# Reshaping a minibinder for a Bradyrhizobium methyltransferase

The starting design is a 92-residue minibinder whose two helices, joined by a loop, lie across a largely helical surface of an FkbM domain-containing methyltransferase from Bradyrhizobium. All structures and outcomes here are model predictions, untested by experiment.

Target: MDETLIYDVGAHKGEDTEFYLRKGFRVVTIEAMPEFCNSIANRFSEHVKSGALSVVNVAVSNSPGNVSFYADDRVSEWGTTNPDWSERNRRFGAGTGRTLTVPAAKLADIFKQHGVPRYCKIDIEGNDLEALASLEGLSELPKFVSIESDKTSWEKLIEEFETFEKLGYRKYRIMDQSLVSMQTCPTIPKEGKFVDWRFKNGSSGLFGDELPGTWVSALEAIELYKSIFRGYAINGDLGLFGGGAKSMFNMVGKIQEKVFRLKGSKRYLNPATQFPPPGWYDTHAARE

Starting design: SDEELKKYLKKKIKELKKELKEIMKKMNKLIKEYFKLDKGELDEDNVKKIIKLYAKLQKLNKKFFKIFYEAFDYQVELAKLTFKIWDKKPNQ

In silico complex, binder last:
């Protein structure tokens, strides 16, 4: 395992790649979208030339061959303020753009070519668990790994923790990505160099030993996720509820508001506020 | 046995999800009745009916979330069992 190496898997526009480079790490950036890869390589041409940055244009997949996906040719150029390109691409790709075909590679095979990192950030919309599972059987693994947690299925969320535990990860941090812009780098760094850095919306934030809060067990993390997933039986594990439950609870809220007005009260309790809102959460895992 | 407990937990979770569906059906029925009452001007009788209907709806809403979190408690127990099976510390 290379203590000076970070992988940015699903780098998008390279917001996190820049941060990792400034902290003094060597970075391997993996991105399926050729336009993003070209943009990153041009932006950081000095780091590419020096060997500090390697840009790998592949789709991470356990299946051999090529992977096809939808891309909107214009999204990267018009500077949308949406920090989560993966979410926007899914939305826009469904109605516009073209199908791209890129080579597929297993994350484990990329580790063999470029080294095993200290920290591996995995953010490849819908494929994070597959990429994580591809590391099974490796003799060396990253000290830290992060993934975006599945919010659509409780069973898949549990499978994420099962996969981490099978790989030997034992400590976890659940990070609310809506609060990343409020993070600040510690002046005495525990990861790389100190950087006076302003996290933008959509960036992944601090990592490793600089993460705020306390590392917890898998079961403690699962308990936190239980309290996070509003309407898991309503919105996420929809095989039970078929997608109509959100509309029902919105109507319950409207009825409650009407009754409070009829009673002359401004107090309002929206049933949807009895769950945390559907948010954007990353799971960071650490080895002991 | 751990396999029997795992099967029991899965069955219990499935039963609770089914109960949640039944509560949702009752809640949707009350919502439909509400919109029949809330049409234009409200007289005193309709206001009383709406308030009684909301009390029923609130009771169902509380029951729904109680069962919902109970189902998650069983899911946590199922996860504990899964990690126990994976845990290579039987001799500790």

The binder's first helix rests against target Met248, Met251 and Ile255, and its loop residue Asp38 pairs with target Lys258. The second helix runs from target Leu262, past Phe249 and Trp154, to Leu219 and Glu165. Each step is compared with the reference, the best design so far.

1. Y69F, in the second helix, is predicted to improve binding and becomes the reference. Tyr69 leans on target Phe275, whereas Phe69 lies against Arg230 and Ile234. Losing the hydroxyl may let the ring settle into less polar surroundings.

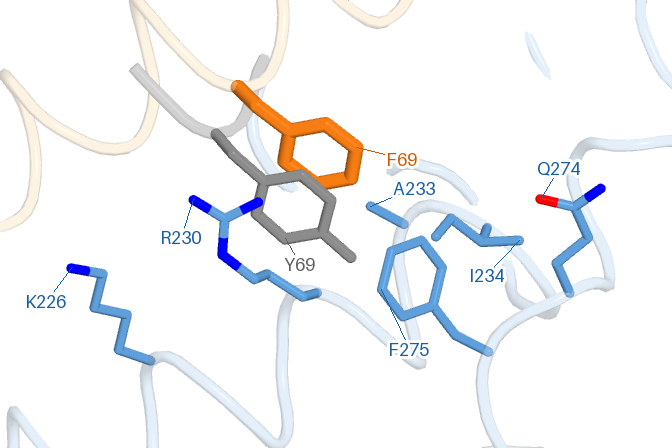
Y69F near target Arg230, Ile234 and Phe275, with the old side chain in gray, the new one in orange and target residues in blue. These views use one predicted model apiece and draw its polar contacts as dashes; the text follows the consensus of the predictions, so the two can differ.

2. Q58Y, also in the second helix, is expected to hurt and is dropped. Gln58 only grazes target Tyr268, and the larger tyrosine finds no lasting partner. So small a contact change does little to explain the result.

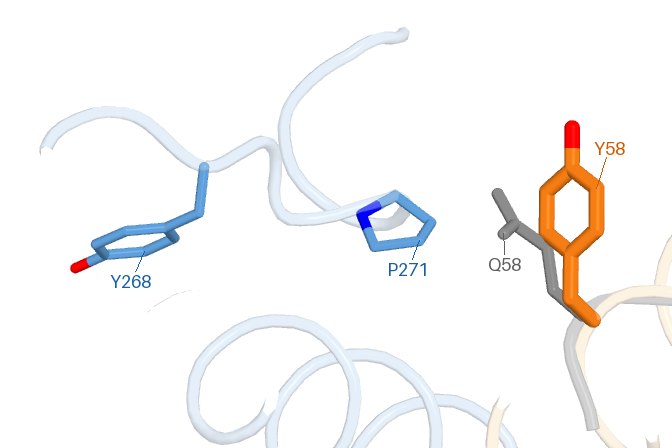
Q58Y with target Tyr268 and Pro271.

3. K17I, in the first helix, gives a poorer predicted binder and is set aside. Lys17 forms a salt bridge with target Glu155 and touches Phe241. The shorter, uncharged isoleucine keeps neither contact, and binder Phe69 also loses target Ile234; these losses may share the blame.

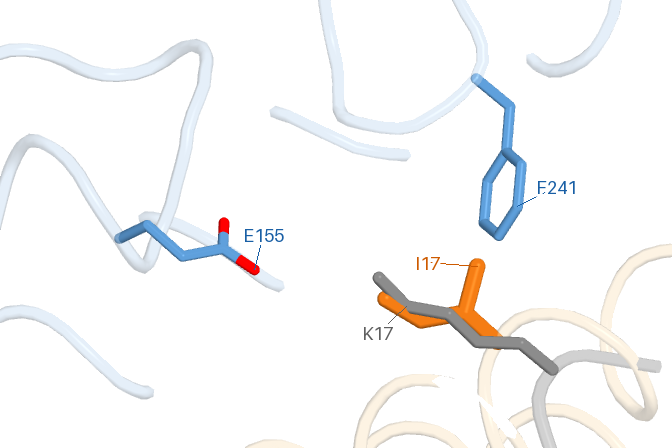
K17I with target Glu155 and Phe241.

4. I50L, in the second helix, is predicted to be neutral, so the reference stands. Both isomers merely brush target Val259 and Leu262, probably too lightly for their branching to matter.

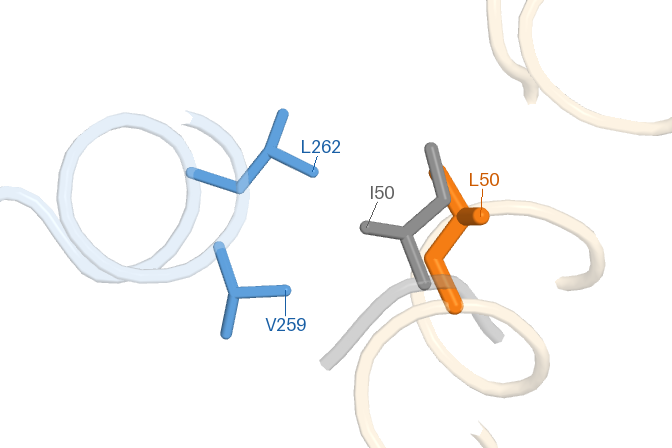
I50L with target Val259 and Leu262.

5. The replacement F69L is predicted to impair binding, and Phe69 stays. Leucine still meets target Arg230 but no longer reaches Ile234. Together with the tyrosine result, this suggests that being nonpolar is not enough here: the breadth of a ring matters too.

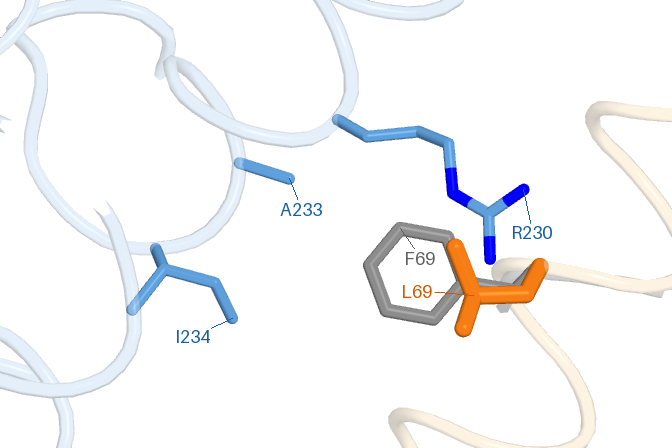
F69L with target Arg230, Ala233 and Ile234.

6. F72I, in the second helix, is predicted to be deleterious and is rejected. Phe72 spans target Trp154, Lys226, Phe229 and Arg230, while isoleucine retains only Trp154 and Lys226. Binder Lys80 also loses a salt bridge to target Glu223. The compact, branched side chain seems unable to fill the ring's space.

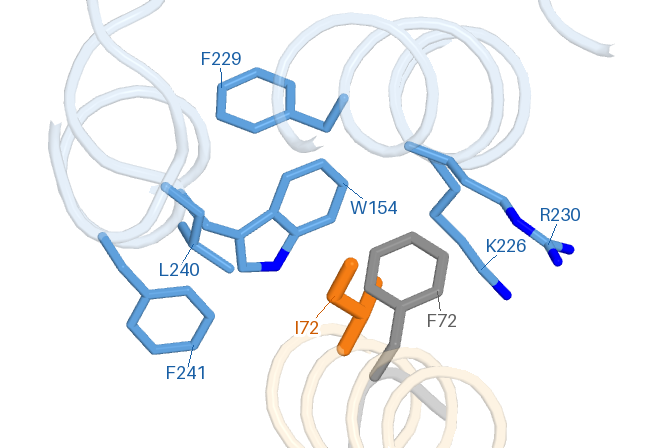
F72I with target Trp154, Lys226, Phe229 and Arg230.

7. With F65L, on the same helix, the design is a poorer predicted binder, and the reference is unchanged. Phe65 sits against target Phe249, which leucine only skims. Weaker packing at this aromatic patch is the likely cost.

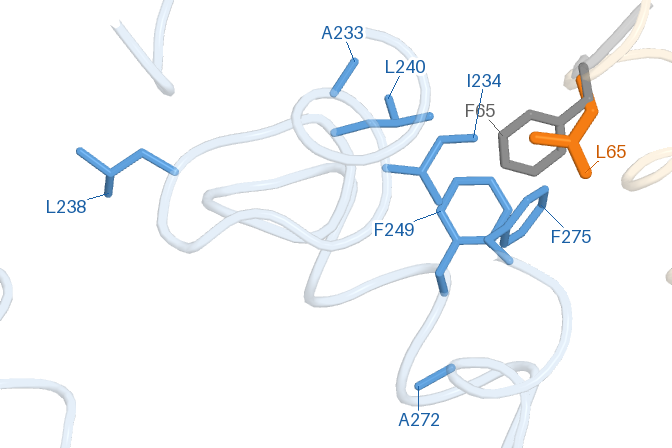
F65L with target Ile234, Leu240, Phe249 and Phe275.

8. D38E in the loop and Q75L in the second helix are together expected to hurt greatly, and neither is kept. In the reference, Asp38 pairs with target Lys258 and Gln75 rests on Trp154. Glutamate lengthens the acidic side chain and leucine removes a polar amide, but the variant cannot be placed reliably on the target, and the blame cannot be divided.

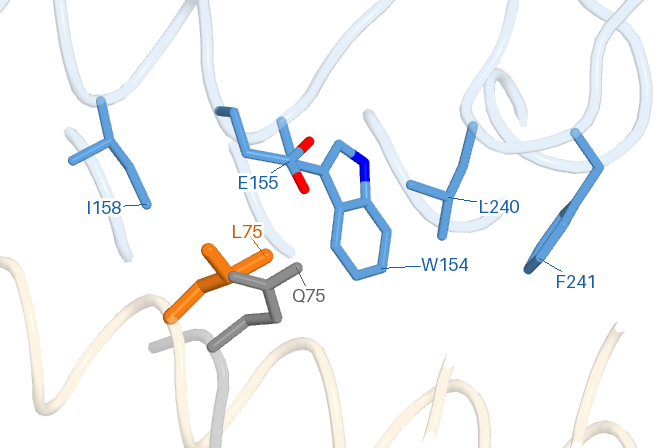
Q75L with target Trp154, Glu155 and Ile158.

9. I31V, in the first helix, is predicted to impair binding and is discarded. Ile31 nestles among target Met248, Met251 and Ile255. Valine is one carbon smaller and may underfill this hydrophobic patch, though its binding arrangement is too uncertain to show that.

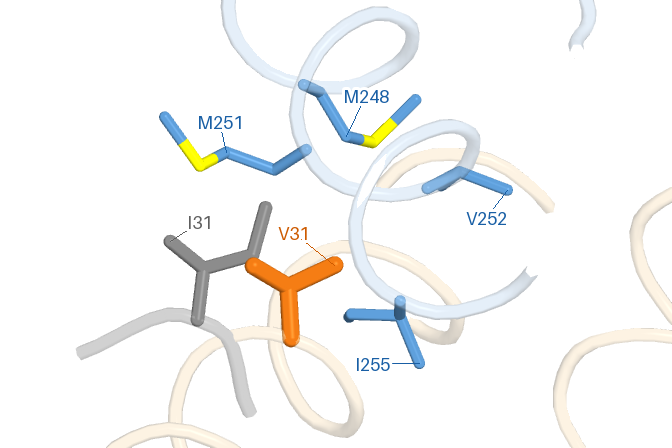
I31V with target Met248, Met251, Val252 and Ile255.

10. K84I, toward the end of the second helix, makes a much better predicted binder and the new reference. Lys84 has no persistent partner, while isoleucine lightly touches target Leu219. A nonpolar side chain plausibly suits that neighbor, but so faint a contact hardly explains the size of the gain. Binder Lys17 meanwhile loses its salt bridge to target Glu155, which therefore appears dispensable.

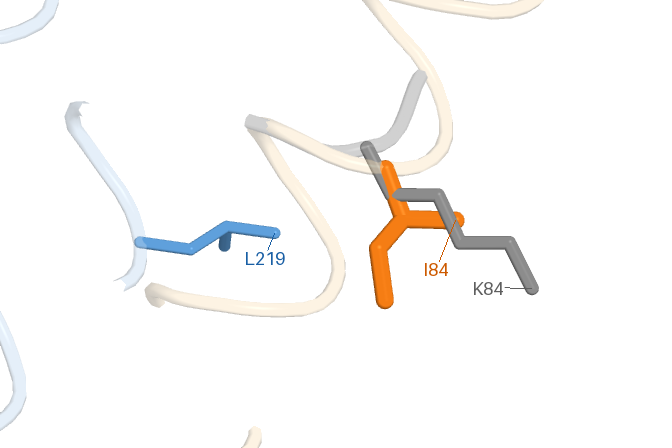
K84I with target Leu219.

11. Combining F69Y and F83L in the second helix is predicted to be strongly deleterious, so both phenylalanines remain. In this reference Phe69 touches target Arg230, Ala233 and Phe275; tyrosine keeps only Arg230. Phe83 fits among target Phe161, Glu162, Glu165, Ala218, Leu219 and Ile222, of which leucine reaches just Glu162 and Leu219. Step 1 already counts against Tyr69, and the underfilled pocket may add to the damage, but F83L is not tried alone.

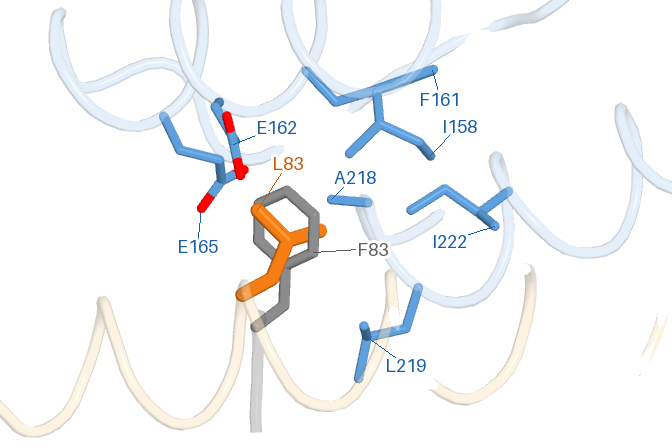
F83L with target Phe161, Glu162, Glu165, Ala218, Leu219 and Ile222.

12. V47N, early in the second helix, is expected to make little difference and is not adopted. Asparagine touches target Leu262 just as valine does, and binder Ile50 closes in on that residue as binder Leu42 leaves it. This end of the interface appears to tolerate a polar side chain.

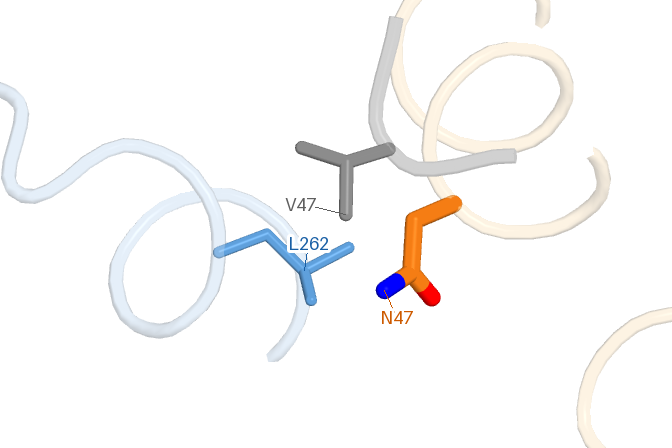
V47N with target Leu262.

13. F72M is expected to hurt, and Phe72 is retained. Methionine keeps target Trp154 and Lys226 and adds a backbone hydrogen bond with Trp154, but gives up the ring's contacts with Phe229, Arg230 and Leu238. Like isoleucine, it loses Phe229 and Arg230, suggesting that this side of the site needs a broad side chain.

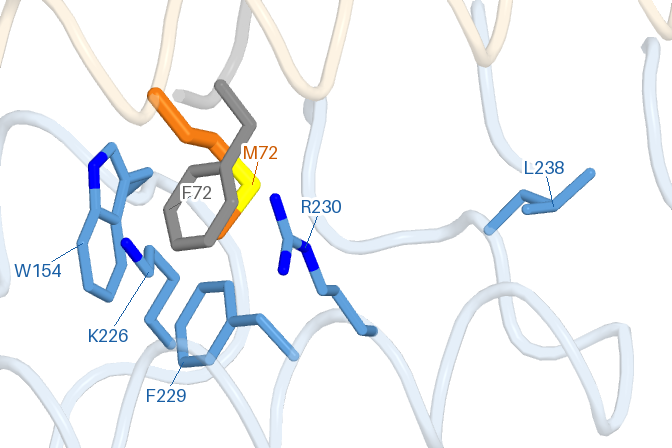
F72M with target Trp154, Lys226, Phe229, Arg230 and Leu238.

14. N61Q and D87R, both in the second helix, are jointly predicted to be beneficial and enter the reference. Asn61 grazes target Phe249, and the longer glutamine also brushes Val252 and Pro271. Neither Asp87 nor Arg87 holds a stable contact, though a positive charge may suit the region around target Glu165. Binder Phe72 also trades target Trp154 and Lys226 for Ala233. Neither replacement can be credited alone.

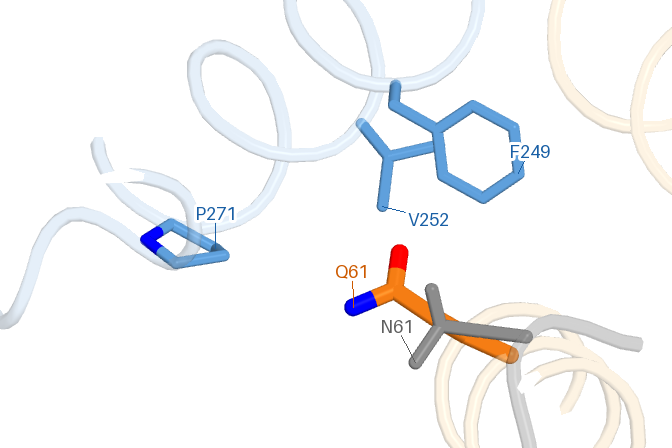
N61Q with target Phe249, Val252 and Pro271.

The best design overall carries N61Q, Y69F, K84I and D87R. It is a far better predicted binder than the start, with a confidently modelled interface.

Final design: SDEELKKYLKKKIKELKKELKEIMKKMNKLIKEYFKLDKGELDEDNVKKIIKLYAKLQKLQKKFFKIFFEAFDYQVELAKLTFIIWRKKPNQ

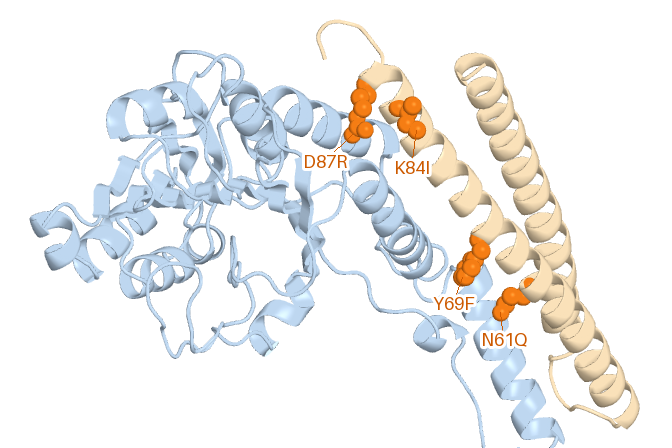
The final complex, with the target in pale blue, the binder in pale orange and side chains that differ from the start as orange spheres.

For this target, the predictions favor phenylalanines along the binder's second helix: Phe65 against target Phe249, Phe69 by Arg230 and Phe275, Phe72 by Phe229 and Arg230, and probably Phe83 in the pocket around Phe161 and Ile222. They also favor isoleucine at binder position 31, against target Met248, Met251 and Ile255, and at position 84, beside Leu219. Gln61 and Arg87 are supported only as a pair.

The final model also uses the binder's Asp38, Asp73 and Lys80 for salt bridges to target Lys258, Lys226 and Glu223 respectively, and its Tyr54 and Gln75 for hydrogen bonds to target Gln256 and Trp154. Binder positions 47 and 50 tolerate the replacements tried. The predictions argue against swapping the central rings for aliphatic side chains, shrinking Ile31, putting isoleucine at 17 or tyrosine at 58 or 69, and combining Glu38 with Leu75.